Designing a minibinder against a Saccharothrix acyl carrier protein

The target is an acyl carrier protein from Saccharothrix.

Target sequence: MSVEIVNAISTVIRELIPEYEGDIDLSSNFEEMGVDSLSRVDLVVALEREFSVTIPDSVLAELTTVGDLVAFVESAETAGSVAR

Starting binder sequence: SLTEEQKRRIRRIMYLFMFIMSFLFRQKVEALPHSSMSLRELVREFKKYIRREKRRLIRKLRKRFGESEELEDMIEDFEDMVEDFEDFIDDVAN

Folding the sequences together gives this model.
């Protein structure tokens, strides 16, 4: 579910960037939150484990907002469930 | 020394950096028709940006993984990748 994925992303970002004090929602921009390549790799590894998905780096590089990442994870879960 | 898992993680971080820079540059080029900035000016400013972001990433890698000869070799390779990208976008502007 979108809420479950958003909560997971928020939790991981809070751990990776404890100094970030703003809200984290679907419109939150990775660059503005300070989520650089190091943090993005950590984030995606956590999400791949929790949701049993694969997020290619080329896709990850082009995801701009939390909402973009949520949509990708939802799509990957659906595709993985069908293909099984 | 660095474990194999750490090396894989560092390589992934460095490649993702390059993917992100490539994507951002393409986006900025696509926005030029709506801007007073020339392609040459964009390339000049983007090279400053990527150099600054490269330095920040290198500092974080050293802090996260510790300083070692292995990490410094990987950083040297990374700096070469960034330099190659800078050369590429210079060629685009010419």
């Amino acid at each position: 579910m979108s809420v479950e994925i958003v909560n997971a992303i928020s939790t991981v970002i809070r751990e990776l960037i404890p100094e970030y004090e703003g809200d984290i929602d679907l419109s939150s921009n990775f660059e503005e939150m300070g989520v650089d390549s190091l943090s993005r790799v950590d984030l995606v590894v956590a999400l791949e484990r929790e949701f049993s998905v694969t997020i290619p780096d080329s896709v990850l590089a082009e995801l701009t907002t939390v909402g973009d990442l949520v949509a990708f994870v939802e799509s990957a879960e659906t595709a993985g469930s069908v293909a099984r | 020394s660095l474990t194999e898992e750490q090396k894989r993680r560092i390589r992934r971080i460095m490649y993702l950096f390059m993917f992100i820079m490539s994507f951002l540059f393409r986006q900025k080029v696509e926005a030029l028709p709506h801007s007073s900035m020339s392609l040459r000016e964009l390339v000049r400013e983007f090279k400053k940006y990527i150099r600054r972001e490269k330095r920040r990433l290198i500092r974080k890698l050293r802090k996260r993984f510790g300083e070692s000869e292995e990490l410094e070799d990987m950083i040297e390779d990374f700096e070469d990748m960034v330099e190659d990208f800078e050369d590429f976008i210079d060629d685009v502007a010419n």

All structures and binding outcomes here are computed predictions, and none has been tested by experiment.

Variant 1. The starting binder, our first reference, receives R12N and I13L in helix 1. Arg12 forms salt bridges with target Glu48 and Asp57 and rests on Val41. Ile13 packs against target Ser37, Leu38 and Val41, with a backbone hydrogen bond to Ser37. Introducing the pair sharply lowers predicted affinity. No reliable pose emerges. Asparagine lacks arginine's reach and charge, and leucine branches differently from isoleucine, so either could be responsible.

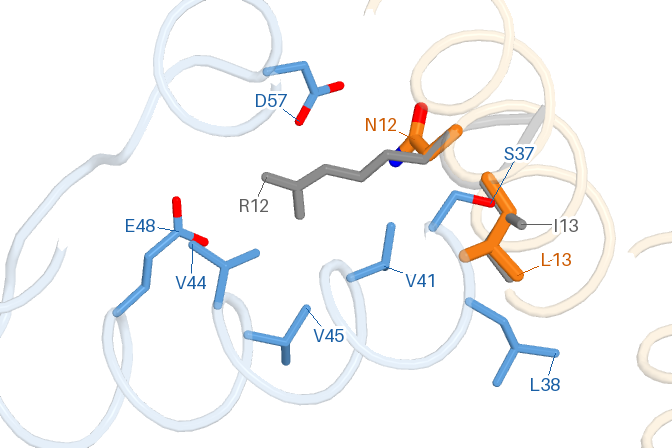
R12N and I13L on the reference pose near target Val41, Glu48 and Asp57, with old side chains gray, new ones orange and target residues blue. These views use one predicted model apiece and draw its polar contacts as dashes; some don't hold up in repeat predictions, and the text doesn't count them.

Variant 2. I13L now accompanies L16Q and R64V. Leu16, in helix 1, touches target Ser37, Arg40, Leu60 and Ala61, while Arg64, in helix 2, pairs with target Asp42. The predicted result is a large loss in affinity, again without a trustworthy pose. A polar amide in a partly hydrophobic site and a missing salt bridge are plausible costs, though I13L is common to both variants so far.

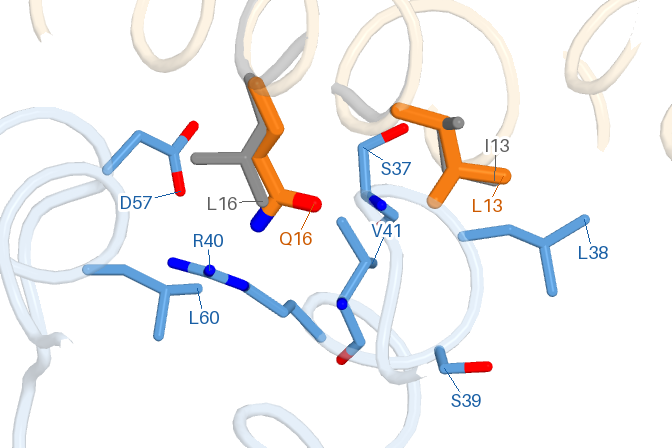
L16Q and I13L on the reference pose, beside target Ser37, Leu38, Arg40 and Leu60.

Variant 3. R12M, F17Y and R26G all lie in helix 1. Arg12 bridges to target Glu48 and Asp57, Phe17 grazes target Ser37, and Arg26 pairs with target Glu62. With these substitutions, the binder is expected to bind far less avidly. It cannot be placed with confidence. Removing two positive charges that face acidic residues probably hurts, and glycine may also loosen the helix.

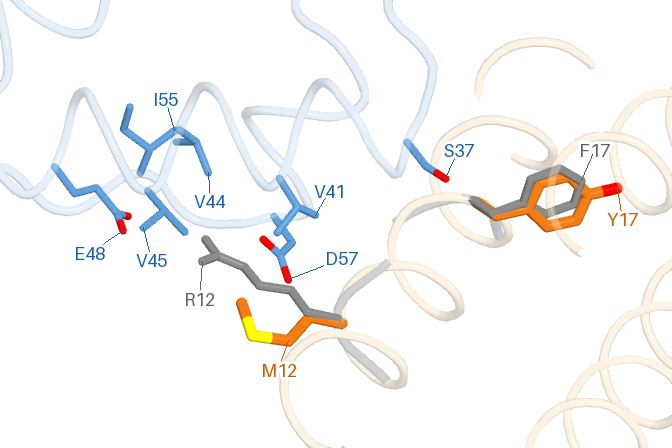
R12M and F17Y on the reference pose, with target Ser37, Glu48 and Asp57.

Variant 4. L16V and F17E alter neighbors, the leucine lying against target Ser37, Arg40, Leu60 and Ala61 and the phenylalanine just reaching Ser37. The pair improves predicted affinity and becomes the reference. Val16 packs on target Ser37, Val41 and Asp57, and Glu17 hydrogen-bonds to Ser37. A polar partner may suit that serine better than an aromatic ring, but the two effects are not separated.

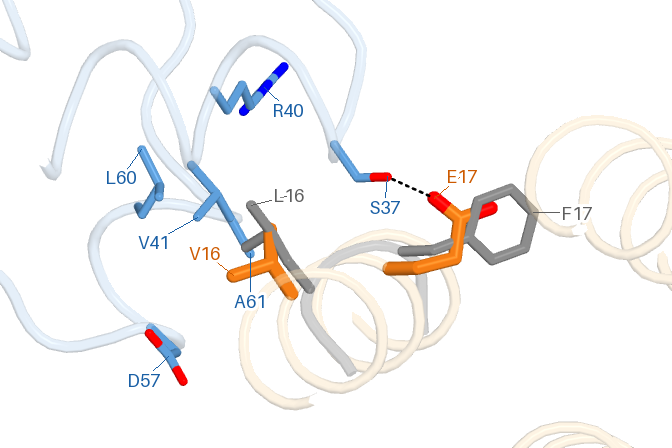
L16V and F17E near target Ser37, Val41 and Asp57.

Variant 5. F19L is combined with Y49H. Phe19, in helix 1, covers target Asp57, Ser58 and Ala61, whereas Tyr49, in helix 2, has no steady target contact. The modelled interface binds better, and both substitutions are carried forward. Leu19 keeps the contacts with target Asp57 and Ala61, and binder Tyr15 now also reaches Asp57. The smaller side chain may let the helix settle more comfortably, although His49 could contribute indirectly.

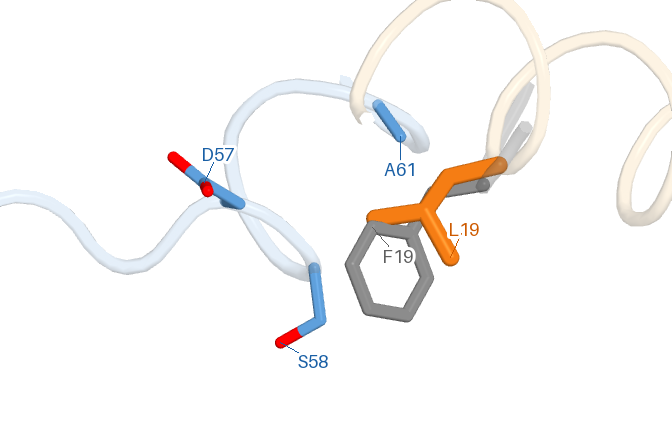
F19L beside target Asp57, Ser58 and Ala61.

Variant 6. I50V and L57V each trim a helix 2 side chain. Ile50 makes no lasting target contact, and Leu57 brushes target Ser37 and Leu38. Introducing them lowers predicted affinity, so the reference stands. Val57 only skims target Ser37. Binder Lys60 gains contact with target Leu38, but binder Val16 loses target Ser37. Smaller side chains may subtly change how the helices support the binding face.

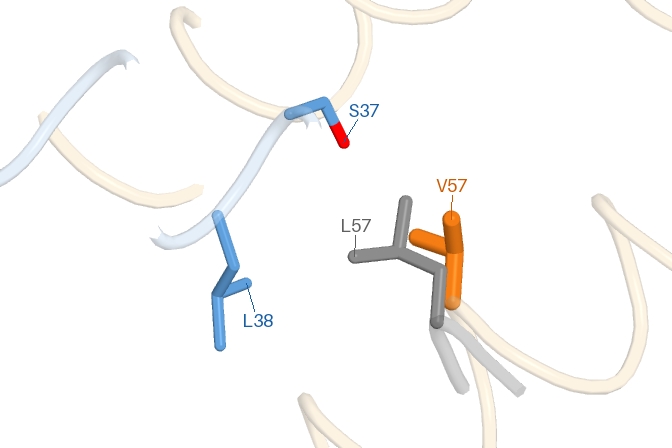
L57V near target Ser37 and Leu38.

Variant 7. S36G and E67R change loop residues, neither in steady contact with the target. The prediction is no real difference in affinity, and the reference is retained. The new residues also stay clear of the target, which probably explains why even a charge reversal is tolerated.

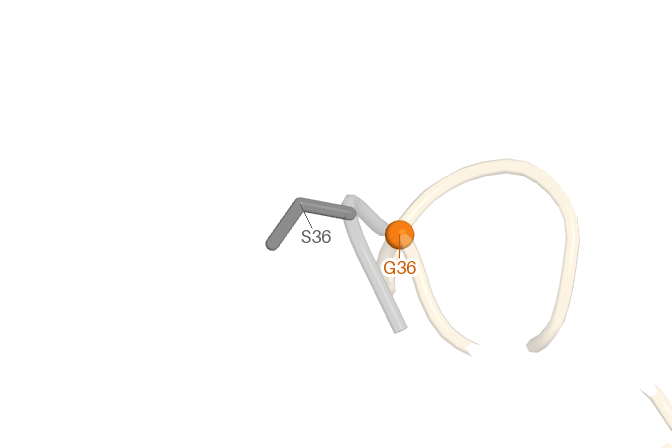
S36G, with no target residue close enough to draw.

Variant 8. V16L comes with L61M in helix 2 and F88Y in helix 3. Val16 touches target Ser37, Val41, Asp57 and Leu60, Leu61 grazes target Leu38, and Phe88 has no steady contact. The binder is expected to bind much as before, so nothing is kept. Leu16 trades target Val41 for Ala61. Binder Arg9 moves from target Val45 to Val41, away from the like-charged Arg49. Binder Ile13 regains its backbone hydrogen bond to target Ser37, while binder Arg12 loses its bridge to target Glu48. These exchanges may roughly cancel.

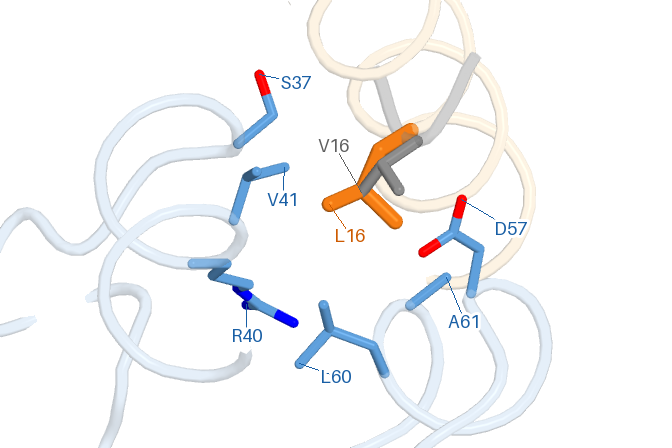
V16L among target Ser37, Val41, Asp57, Leu60 and Ala61.

Variant 9. K48R and L57V both sit in helix 2, where Lys48 has no steady target contact and Leu57 lightly touches target Ser37 and Leu38. The pair weakens predicted affinity and is dropped. Val57 retains those light contacts and binder Arg56 gains a salt bridge to target Asp36, but binder Ile13 and Val16 both stop packing on target Ser37. Two losses with L57V suggest that, in this reference, the leucine helps position helix 1.

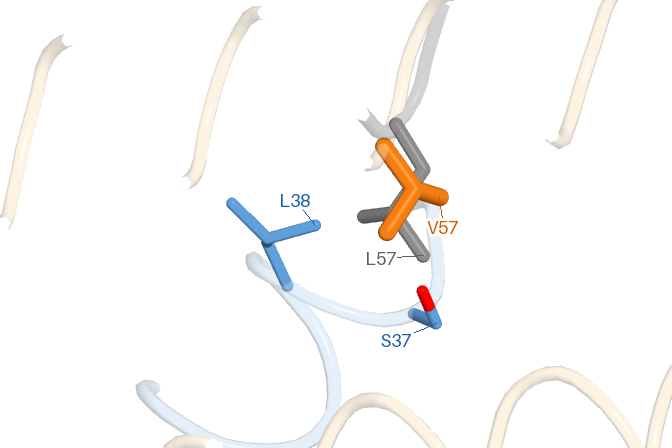
L57V alongside target Ser37 and Leu38.

Variant 10. R9W is paired with L57H. Arg9, in helix 1, bridges to target Asp42, packs on Val45 and lies near Arg49, while binder Leu57 skims target Ser37 and Leu38. The modelled interface binds far worse. Trp9 packs on target Leu38, Val41 and Asp42, and His57 hydrogen-bonds to target Ser37. These new contacts may not repay the lost salt bridge, or histidine may fit poorly where leucine was.

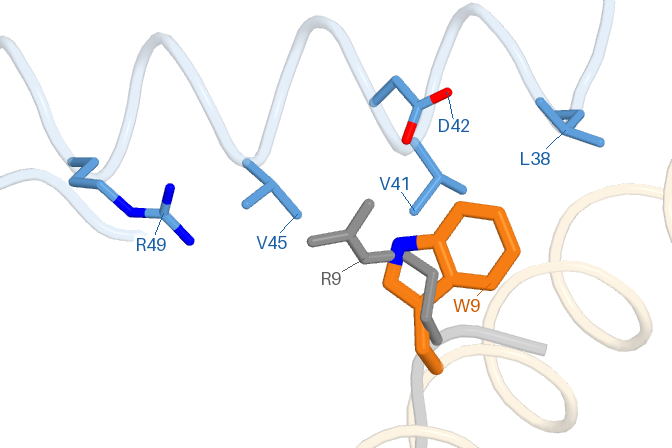
R9W near target Leu38, Val41, Asp42, Val45 and Arg49.

Variant 11. I13E and F23L are in helix 1, with Ile13 against target Ser37, Leu38 and Val41, and Phe23 against target Glu62. Introducing them greatly lowers predicted affinity. Glu13 hydrogen-bonds to target Ser37 and the Leu38 backbone, and Leu23 touches target Ala61 and Glu62. However, binder Val16 and Glu17 stop packing on target Ser37, and binder Arg26 loses its bridge to target Glu62. Pressing a carboxylate against hydrophobic side chains probably costs more than the hydrogen bonds return, though F23L may share the blame.

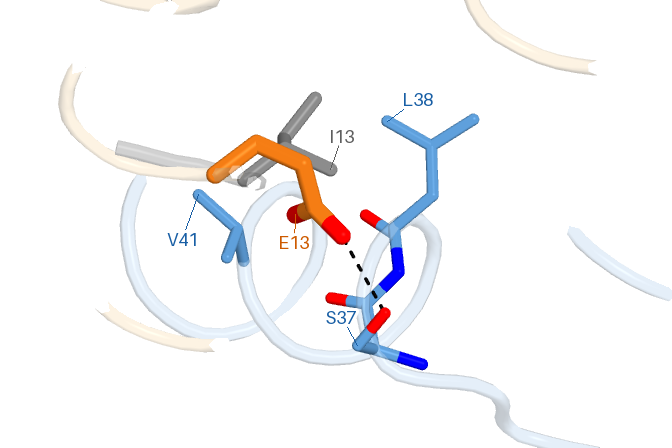
I13E against target Ser37, Leu38 and Val41.

Variant 12. V16L returns with S36G and I89M. Val16 contacts target Ser37, Val41, Asp57 and Leu60, while Ser36 and helix 3's Ile89 have no steady contacts. Predicted affinity is essentially unchanged, as is the reference. Leu16 again swaps target Val41 for Ala61, with the same surrounding shifts as in variant 8. Valine and leucine appear about equally suitable here.

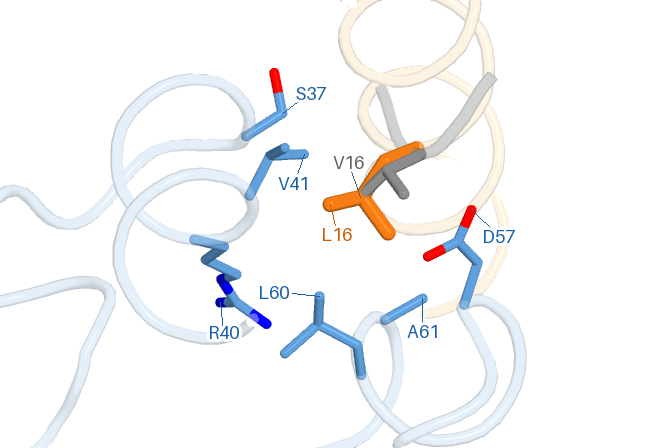
V16L beside target Ser37, Asp57, Leu60 and Ala61.

Variant 13. V16L is now joined by E17H and E53S. Val16 has the same contacts, Glu17 hydrogen-bonds to target Ser37, and Glu53, in helix 2, has no steady partner. The binder is expected to bind more avidly and becomes the reference. Leu16 packs as in variant 12, His17 only grazes target Ser37, and Ser53 makes no steady contact. Binder Leu24 and Lys60 gain packing on target Glu31 and Asp36, respectively. Since V16L made little difference in two earlier combinations, the benefit may come from shedding negative charge opposite an acidic target. The hydrogen bond from Glu17 seems dispensable.

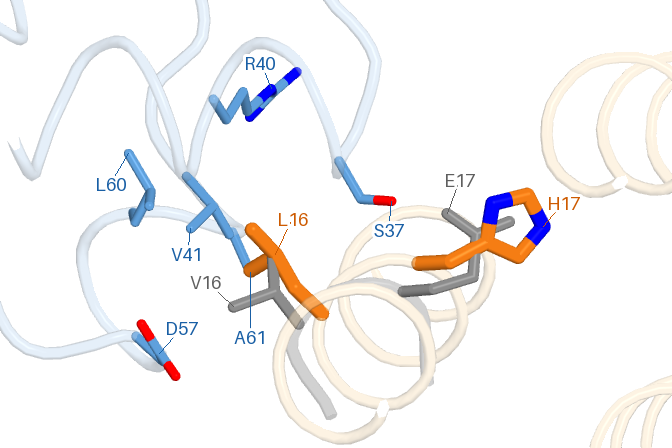
V16L and E17H near target Ser37, Arg40, Leu60 and Ala61.

Variant 14. E5A, L61M and D77E place one substitution in each helix. Of the old residues, only Leu61 reaches the target, brushing Leu38. The combination severely weakens predicted affinity. The binder adopts a different pose, and none of the new residues holds a target contact. L61M was tolerated in variant 8, and the contacts do not explain this result.

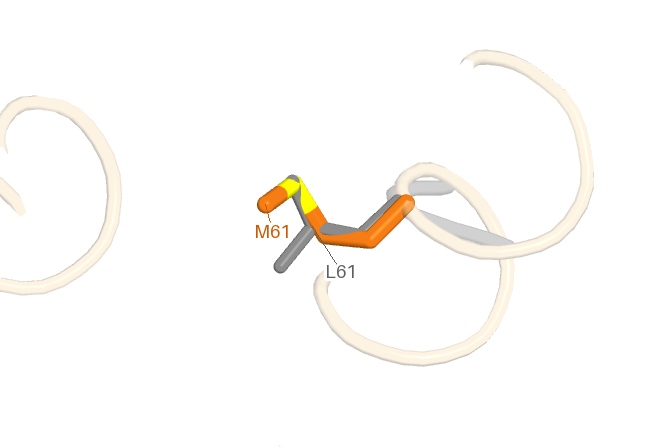
L61M with the old binder laid onto the new pose, and no target residue close enough to draw.

Variant 15. L16K and F23T replace hydrophobic residues: Leu16 on target Ser37, Asp57, Leu60 and Ala61, and Phe23 on target Glu62. The modelled interface binds much worse. The pose shifts, with Lys16 bridging to target Glu48 and Thr23 hydrogen-bonding to the target Leu60 backbone. Binder Tyr15 gains a hydrogen bond to target Asp57, but binder Arg9 loses its bridge to target Asp42, and binder Arg12 stops packing on target Val41 and Asp57. Lysine's need for a charged partner may pull the helix out of register.

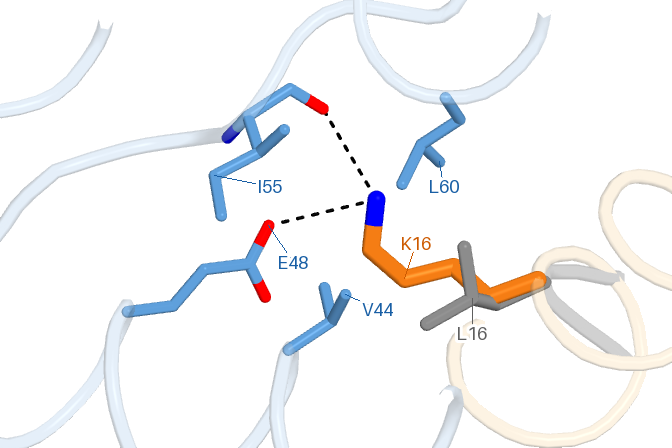
L16K with the old binder laid onto the new pose, near target Val44, Glu48, Ile55 and Leu60.

Variant 16. M14I accompanies L57V. Met14, in helix 1, has no steady target contact, and Leu57 lightly touches target Ser37 and Leu38. Introducing the pair leaves predicted affinity about the same, and the reference stays. Ile14 makes no steady contact, while Val57 now packs on target Asp36. Compared with variants 6 and 9, this suggests that the cost of L57V depends on the surrounding sequence.

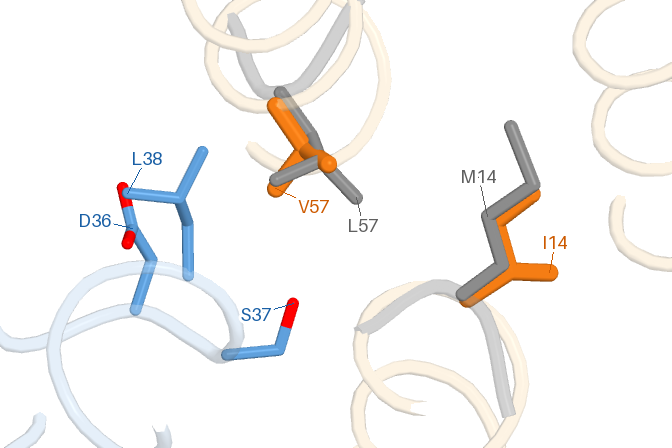
L57V and M14I, with target Asp36, Ser37 and Leu38.

The best design overall is variant 13. It differs from the start by F17H, F19L, Y49H and E53S, has a confidently modelled interface, and is predicted to bind far better than the starting binder.

Final binder sequence: SLTEEQKRRIRRIMYLHMLIMSFLFRQKVEALPHSSMSLRELVREFKKHIRRSKRRLIRKLRKRFGESEELEDMIEDFEDMVEDFEDFIDDVAN

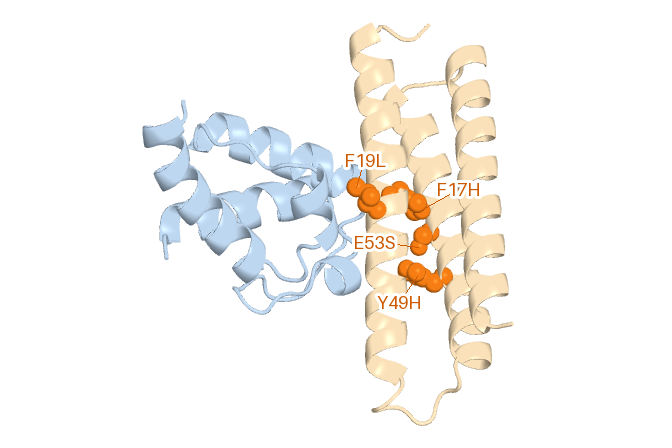
The final complex, with the target pale blue, the binder pale orange and side chains that differ from the start as orange spheres.

For this target, the predictions favor a helix with a hydrophobic center and positive charges around it. Binder Ile13 covers target Ser37, Leu38 and Val41. Position 16 accepts leucine or valine near target Leu60, while binder Leu19 and Ile20 meet target Ala61. Binder Phe23 and Leu24 extend the packing to target Glu62 and Glu31. Around this center, binder Arg9 and Arg64 pair with target Asp42, Arg12 with target Asp57, Arg26 with target Glu62, and Lys60 with target Asp36.

The predictions also favor histidine at binder position 17 together with serine at 53, and leucine is the safer choice at 57. They argue against removing the interface arginines, altering Ile13, or putting polar or charged side chains at 16, even when new hydrogen bonds or salt bridges appear. Because every variant combines substitutions, these single-position preferences remain inferences.